Designing a nanobody against a Legionella killer protein

The target, the prophage maintenance system killer protein from Legionella, or possibly one domain of it: MSDIEFLSAEQVCDIQKVTLSMAPSSNIGLIEGAVNRIINEYLYNGTSDIFELAALYLIAIAKAHAFPDANKRTAYQAALMFLDLNGIFISESDSLIEITVKAAKGTTNIQEIVKVLKHNTEQMD

The starting binder, a nanobody of 115 residues: QVQLVESGGALVQPGGSLRLSCAASGFTRPILLLRWYRQAPGKEREWVAGMLVRGGLTSYEDSVKGRFTISRDDARNTVYLQMNSLKPEDTAVYYCNVLSRDSYWGQGTQVTVSS

In silico complex, binder last:
């Protein structure tokens, strides 16, 4: 079972539309670039860990320009929804919010984000 | 076979209320987003309201904010749009949209607000 269900740029934009209730329309070109880089990490660089891929969504979208607070909510939801599509449900938590803020500021890395995501998965047991 | 069936569209007077329903069935994957769109004659389909299923965050198009409310049955099989203070400008076919693995559309229900 190695078929990973990726979020498309259009799906990320759909999430953004709900999280950005007062913001302008999504920046589809930047999101397309981000999603393509994540898929390329999977296809060509051997990144197949589902939590690492979720961390890539969180980082890439949190660092996108537009509305920093709204981008953080979109990044957060995109990572959780990517996991959900792939059979992994995690609950919201303060630690997820905190790590998303760090990702937006560039003060964290993939391994720290993976640790937080996995911790929150275990709480669902 | 995913199916979305909208209902509740009617002819109403300005200032009236309607509740639209969207019965969802056949989903085998997680439902991520619930949305309502509308299309007036001669216009493009436009987004009206959306809900993130996870956490329940809602968002509305500016012209309906405060008048329309999107909601979901606890059993997660039916999406609602409560429409209050209806105006002639709200006349349109209303479509339910569900995002899961793919995006799915209902066939629409007609709302007519006539003075």
């Amino acid at each position: 079972m190695s078929d990973i269900e990726f979020l498309s740029a259009e799906q990320v934009c759909d999430i953004q539309k709900v999280t950005l209730s007062m913001a302008p329309s999504s920046n589809i070109g930047l999101i397309e670039g981000a999603v393509n880089r994540i898929i390329n990490e999977y296809l060509y660089n051997g990144t197949s860990d589902i939590f690492e891929l979720a961390a890539l969504y969180l980082i890439a979208i949190a660092k996108a320009h537009a509305f920093p607070d709204a981008n953080k909510r979109t990044a957060y939801q995109a990572a959780l929804m990517f996991l959900d599509l792939n059979g992994i449900f995690i609950s919201e938590s303060d630690s997820l919010i905190e790590i998303t803020v760090k990702a937006a500021k560039g003060t964290t890395n993939i391994q720290e984000i993976v640790k937080v995501l996995k911790h929150n998965t275990e709480q669902m047991d | 076979q995913v199916q979305l069936v909208e209902s509740g569209g009617a002819l109403v007077q300005p200032g009236g209320s309607l509740r639209l329903s969207c019965a969802a069935s056949g989903f085998t994957r997680p439902i991520l987003l619930l949305r309502w769109y509308r299309q007036a004659p001669g216009k493009e389909r436009e987004w009206v309201a959306g809900m993130l299923v996870r956490g329940g965050l809602t968002s509305y198009e500016d012209s309906v904010k405060g008048r329309f409310t999107i909601s979901r049955d606890d059993a997660r099989n039916t999406v609602y749009l409560q429409m209050n203070s209806l105006k002639p400008e709200d006349t349109a076919v209303y479509y339910c949209n569900v995002l899961s693995r793919d995006s799915y559309w209902g066939q629409g229900t007609q709302v007519t607000v006539s003075s």

The site is largely helical. It includes the target's stretch from Gln11 to Thr19, a second from Arg73 to Leu85, and loop residues such as Glu5, Ser21 and Ile90. Numbering runs sequentially along each chain and follows no antibody scheme. All structures and outcomes here are computed predictions about the interface, not measurements. Each step makes replacements in the template, the best binder so far, and is compared with it.

How does serine 59 to methionine alter the way the binder recognises the target? Predicted recognition worsens. In CDR2, Ser59 rests against target Val18 and Ser21. With methionine, the model cannot place the binder reliably, so the cause is uncertain.

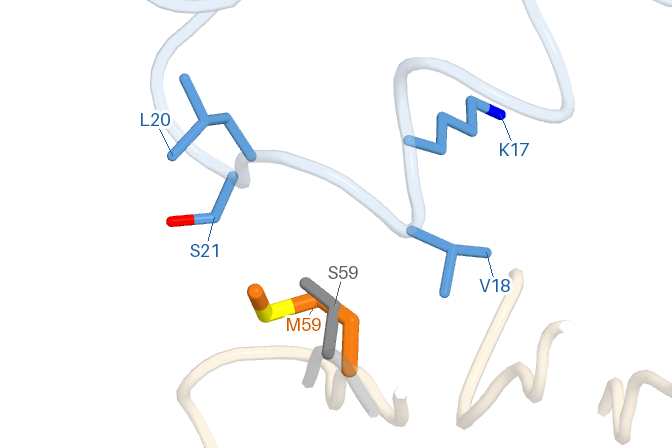
Serine 59 to methionine near target Val18 and Ser21, with the old side chain gray, the new one orange and target residues blue. These views use one predicted model apiece and draw its polar contacts as dashes; the text counts only contacts that most of the models share.

Leucine 32 to phenylalanine with methionine 51 to tryptophan: keep or toss? Either; predicted binding is about the same, so the template stands. In CDR1, Phe32 keeps leucine's hydrophobic contacts with target Met81 and Leu85 and adds Asp84. Position 51, in CDR2, only grazes target Val18 with either side chain.

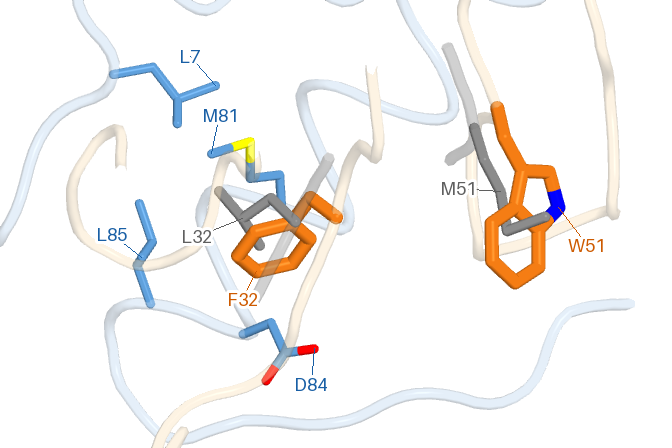
Leucine 32 to phenylalanine and methionine 51 to tryptophan, with target Met81, Asp84 and Leu85.

Is arginine 101 to lysine an upgrade? Yes, a predicted upgrade, and it enters the template. Both CDR3 side chains lie against target Glu5, and both residues make a backbone hydrogen bond to target Gln11. Lysine lacks arginine's salt bridge to Glu5 in this model, so the contacts do not explain the gain.

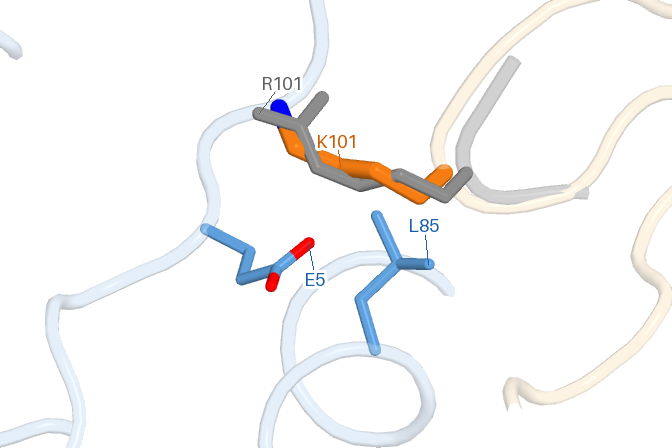
Arginine 101 to lysine, with target Glu5 and Leu85.

Where does arginine 29 to leucine with serine 59 to glutamate belong: stronger binder, weaker binder or no change? Essentially no predicted change, and neither is adopted. In CDR1, position 29 gives up its salt bridge to target Glu5 and just brushes target Leu85, while Glu59 keeps serine's packing on target Val18 and Ser21. That bridge may be dispensable.

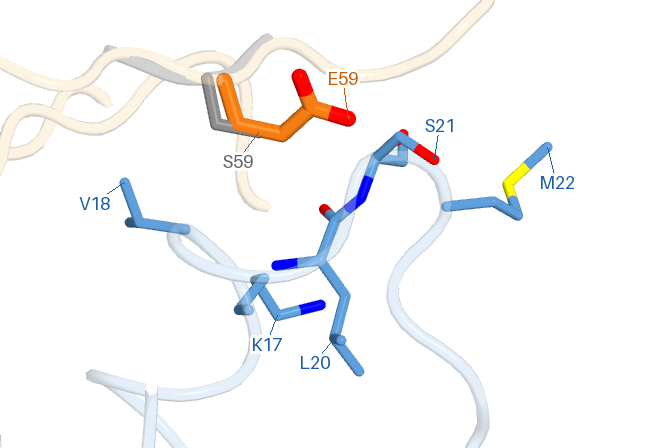
Serine 59 to glutamate, with target Val18 and Ser21.

What is the expected affinity change for arginine 29 to tyrosine, arginine 54 to asparagine and lysine 101 to arginine together? A large decrease, with no trustworthy pose. The template's Arg54, in CDR2, lies against target Leu80 and Phe89 and hydrogen bonds to the backbone of target Ile90. Asparagine may be too short for this, but the step also removes the binder's Arg29 bridge to target Glu5 and undoes the earlier gain.

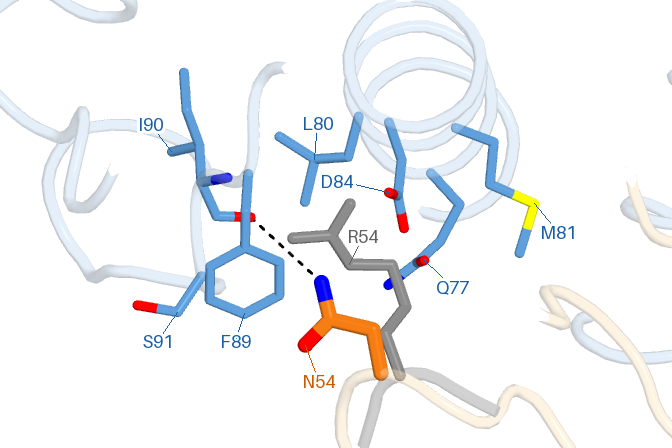
Arginine 54 to asparagine, with target Leu80, Asp84, Phe89 and Ile90.

How does arginine 29 to phenylalanine with arginine 35 to lysine affect recognition? Predicted recognition improves, and both join the template. Phe29 packs against target Glu5 in place of a salt bridge. Lys35, in CDR1, keeps the bridge to target Asp14 with less packing. A ring may suit position 29 better than a flexible charged chain, though this step cannot divide the credit.

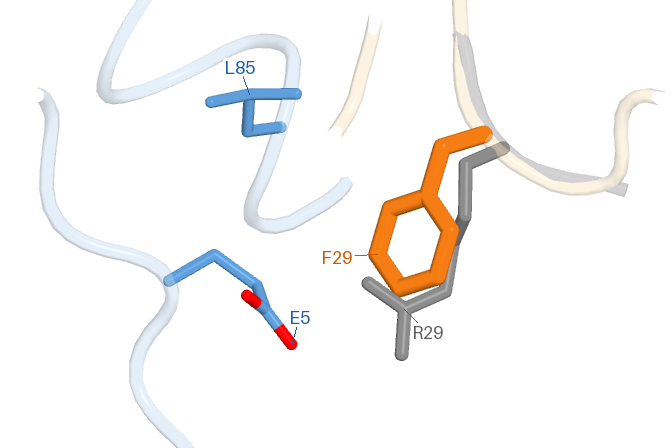
Arginine 29 to phenylalanine, with target Glu5 and Leu85.

Keep or toss leucine 33 to isoleucine with glycine 55 to serine? Either, as predicted binding hardly moves; the template stays. In CDR1, Ile33 holds target Asp14 and Ile15 but lets go of Val18, while the binder's Leu52 gains target Ile15 and Met81, perhaps in compensation. Ser55, in CDR2, only skims target Gln77 and Glu92.

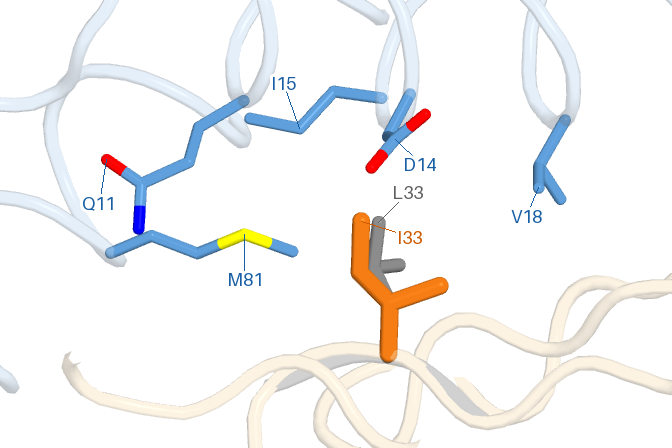
Leucine 33 to isoleucine, with target Asp14, Ile15 and Val18.

Is lysine 35 to tyrosine with arginine 54 to glutamate an upgrade? No, a large predicted downgrade, without a dependable pose. In the template, Lys35 forms a salt bridge with target Asp14, and Arg54 with target Asp84. Neither new residue can do so, and glutamate would plausibly be repelled by target Asp84 and Glu92.

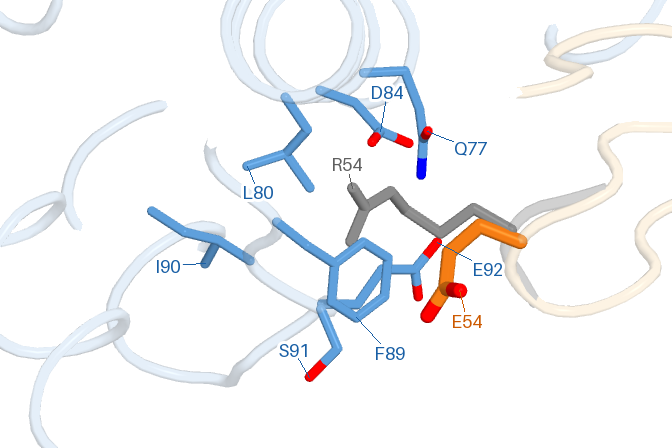
Arginine 54 to glutamate, with target Asp84, Ile90 and Glu92.

Does leucine 32 to lysine give a stronger binder, a weaker one or no change? A much weaker one, by prediction. Lys32 still touches target Met81 and Leu85 and adds a salt bridge to Asp84, but the binder's Phe29, Pro30 and Arg54 each lose a packing contact. Putting a charge against this hydrophobic patch probably costs more than the bridge returns.

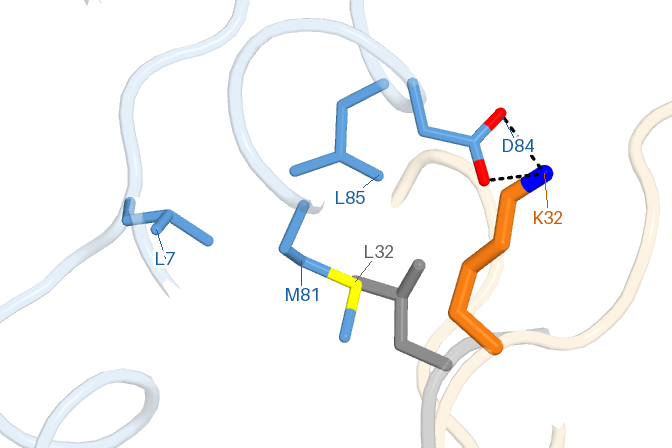
Leucine 32 to lysine, with target Met81, Asp84 and Leu85.

What affinity change is expected from phenylalanine 29 to arginine with leucine 99 to tryptophan? A decrease. In CDR3, Trp99 extends beyond target Gln11 to Leu7, Ile15 and Met81. Arg29 trades packing on target Glu5 for a hydrogen bond to the backbone of target Leu85, and the binder's Lys101 loses its backbone bond to Gln11. The wider contact does not rescue the pair.

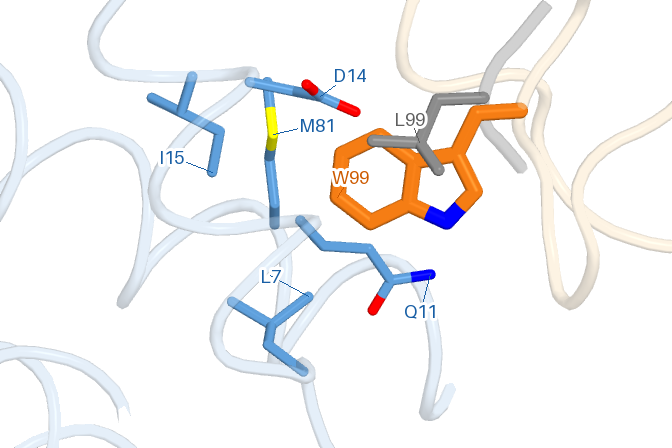
Leucine 99 to tryptophan, with target Leu7, Gln11, Ile15 and Met81.

How does phenylalanine 29 to leucine with aspartate 102 to serine alter recognition? It worsens in the model. Leu29 still meets target Glu5, and position 102, in CDR3, stays at the fringe of target Gln11. Leucine may cover less surface than the ring, but the contacts offer no clear explanation.

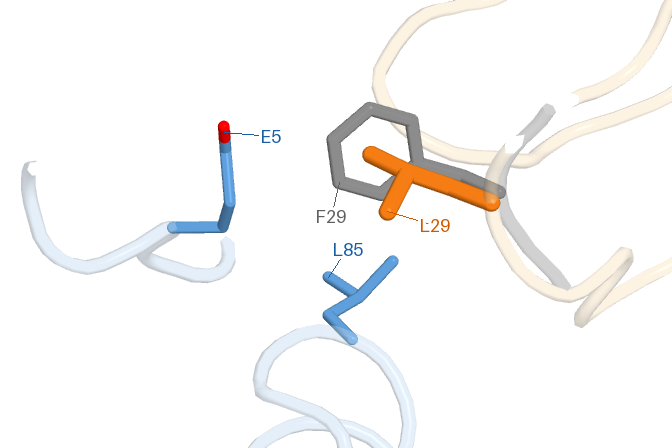
Phenylalanine 29 to leucine, with target Glu5 and Leu85.

Leucine 52 to isoleucine: keep or toss? Either; computed binding is about level, and leucine stays. This CDR2 residue keeps target Val18 and Gln77 and adds Met81. The spot seems to accept either shape of medium hydrophobic side chain.

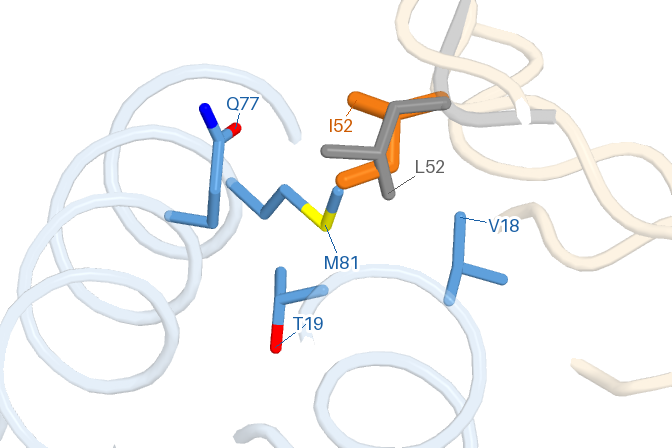
Leucine 52 to isoleucine, with target Val18, Gln77 and Met81.

Is proline 30 to alanine with serine 59 to lysine an upgrade? No, a predicted downgrade. In CDR1, Ala30 keeps target Asp84 but loses proline's contact with Leu85, and may loosen the loop. Lys59 exchanges serine's hydrogen bond to the backbone of target Val18 for bonds to the backbone of Lys17 and Leu20, and leaves target Ser21. Either replacement could be responsible.

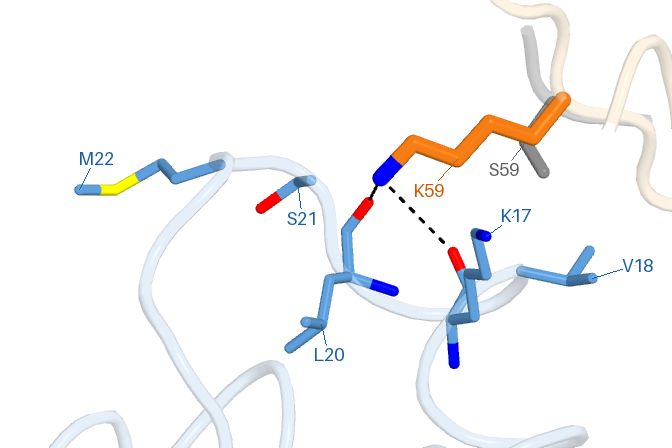
Serine 59 to lysine, with target Lys17, Val18, Leu20 and Ser21.

Which bin fits phenylalanine 29 to arginine alone: stronger, weaker or unchanged? Weaker, as modelled. Arg29 packs and forms a salt bridge with target Glu5 and bonds to the backbone of target Leu85, yet the binder's Lys101 again loses its backbone bond to target Gln11. Phenylalanine is thus preferred in this template, and arginine could account for the earlier decline alongside Trp99.

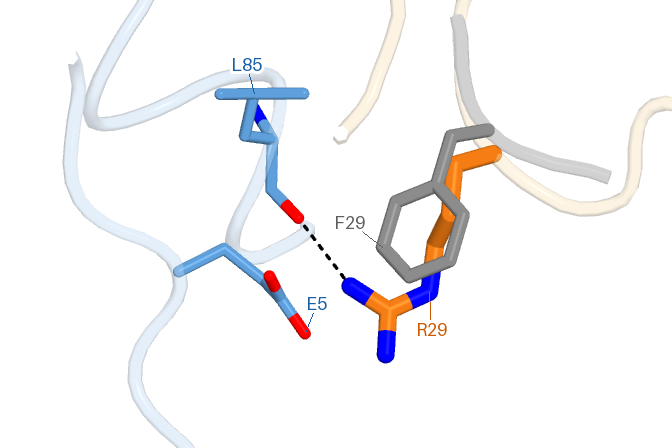
Phenylalanine 29 to arginine, with target Glu5 and Leu85.

What is the expected affinity change for lysine 35 to arginine, leucine 52 to phenylalanine and serine 59 to threonine? A large decrease, and the pose is uncertain. The starting binder accommodates Arg35 beside target Asp14, so suspicion falls more on added bulk at positions 52 and 59, which both border target Val18. Neither is tested alone.

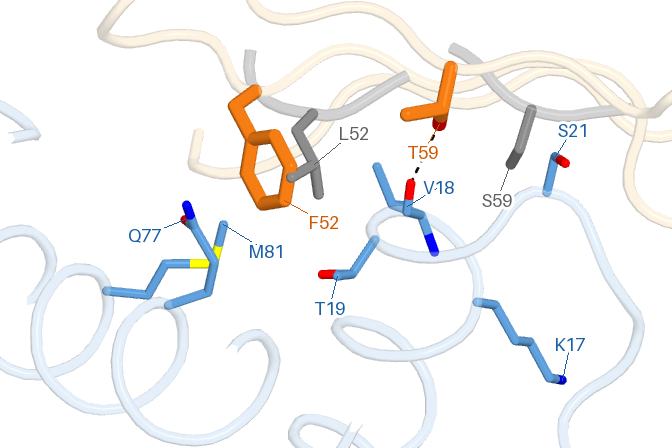
Leucine 52 to phenylalanine and serine 59 to threonine, with target Val18, Ser21 and Gln77.

How do arginine 54 to lysine, serine 59 to leucine and leucine 99 to glutamate alter recognition? Predicted recognition worsens sharply, and no reliable pose emerges. Lysine keeps the charge but lacks the branched tip that may let Arg54 engage both target Asp84 and Ile90. Leu59 has no hydroxyl, and Glu99 puts a charge where leucine meets target Gln11. Any of these could contribute.

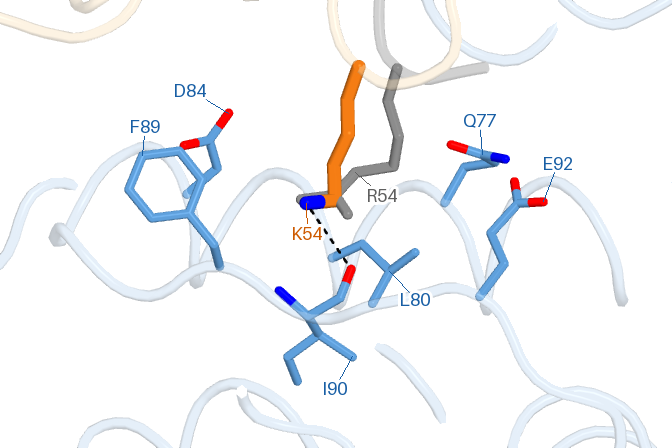
Arginine 54 to lysine, with target Asp84, Phe89, Ile90 and Glu92.

Keep or toss phenylalanine 29 to leucine, leucine 33 to valine and leucine 99 to histidine? Toss; predicted binding is far worse. Leu29 stays on target Glu5, but Val33 loses target Ile15 and Val18, keeping only Asp14. His99 adds target Glu10 and a hydrogen bond to Asp14, while the binder's Lys101 loses its bond to target Gln11. Thinner hydrophobic packing is a plausible cause.

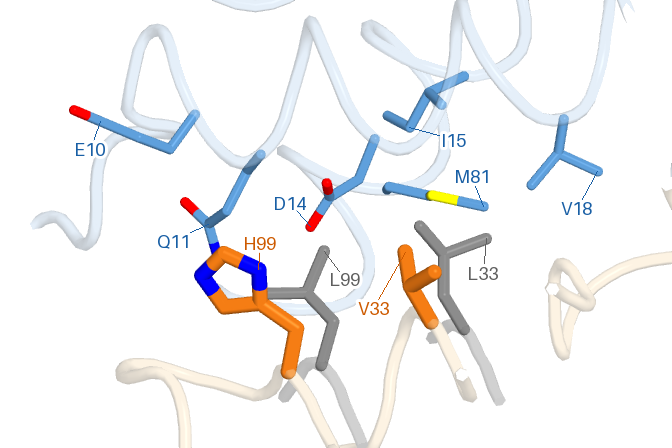
Leucine 99 to histidine and leucine 33 to valine, with target Glu10, Gln11, Asp14, Ile15 and Val18.

Are leucine 33 to isoleucine, leucine 57 to isoleucine and leucine 99 to valine together an upgrade? Yes, by prediction, and all three enter the template. Ile33 releases target Val18 but retains Ile15, and the binder's Leu52 gains target Ile15 and Met81. In CDR2, position 57 moves from target Thr19 to Arg73, while Val99 stays on target Gln11. Ile33 makes little difference when paired with Ser55, hinting that the other two or the combination matter.

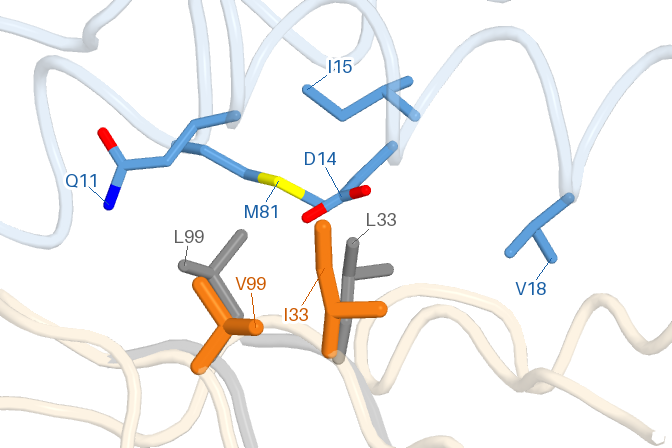
Leucine 33 to isoleucine and leucine 99 to valine, with target Gln11, Asp14, Ile15 and Val18.

Stronger binder, weaker binder or no change for leucine 32 to arginine? A much weaker binder is predicted. Arg32 gains a salt bridge and a hydrogen bond with target Asp84, but the binder's Phe29, Ile33 and Leu52 lose their contacts with target Glu5, Ile15 and Met81, respectively. As with lysine, a charge beside target Met81 and Leu85 appears to unsettle the surrounding packing.

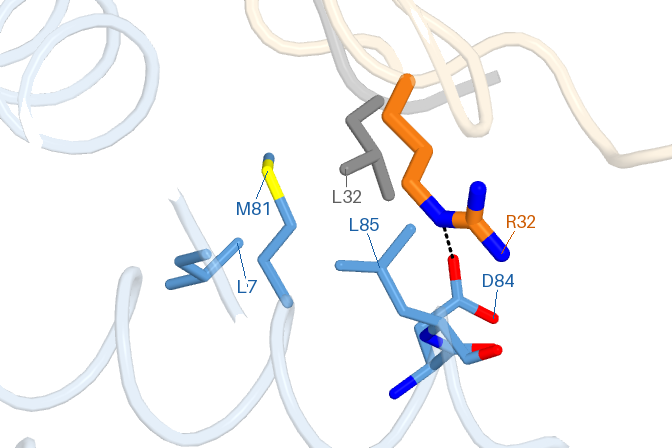
Leucine 32 to arginine, with target Met81, Asp84 and Leu85.

The best design overall carries Phe29, Ile33, Lys35, Ile57, Val99 and Lys101. It is predicted to bind far better than the start, and its modelled interface is confident.

Its sequence: QVQLVESGGALVQPGGSLRLSCAASGFTFPILILKWYRQAPGKEREWVAGMLVRGGITSYEDSVKGRFTISRDDARNTVYLQMNSLKPEDTAVYYCNVVSKDSYWGQGTQVTVSS

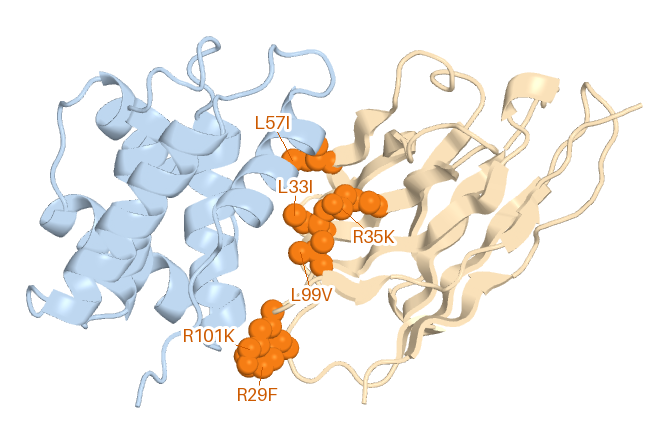
The final complex, with the target pale blue, the binder pale orange and side chains that differ from the start as orange spheres.

For this target, the predictions favor a hydrophobic centre of medium-sized side chains: binder Leu32 on target Met81 and Leu85, Ile33 on target Ile15, and Leu52 among target Ile15, Val18, Gln77 and Met81. Around it, they favor binder Phe29 and Pro30 against target Glu5 and Asp84, with Ile57 by target Arg73 and Val99 by target Gln11, although the last two are only tested within a group.

They also favor positive charges facing the target's acids: binder Lys35 at Asp14, Arg54 at Asp84, and Lys101 at Glu5, where the final model shows a salt bridge. Every variant lacking Arg54 loses a reliable pose, though always with other replacements present. Serine is the safest choice at binder position 59, beside target Val18 and Ser21, where methionine alone lowers predicted binding.

The clearest things to avoid are lysine or arginine at binder position 32 and arginine in place of Phe29. Each adds a salt bridge yet lowers predicted binding, so a new polar contact should be weighed against the contacts it disturbs.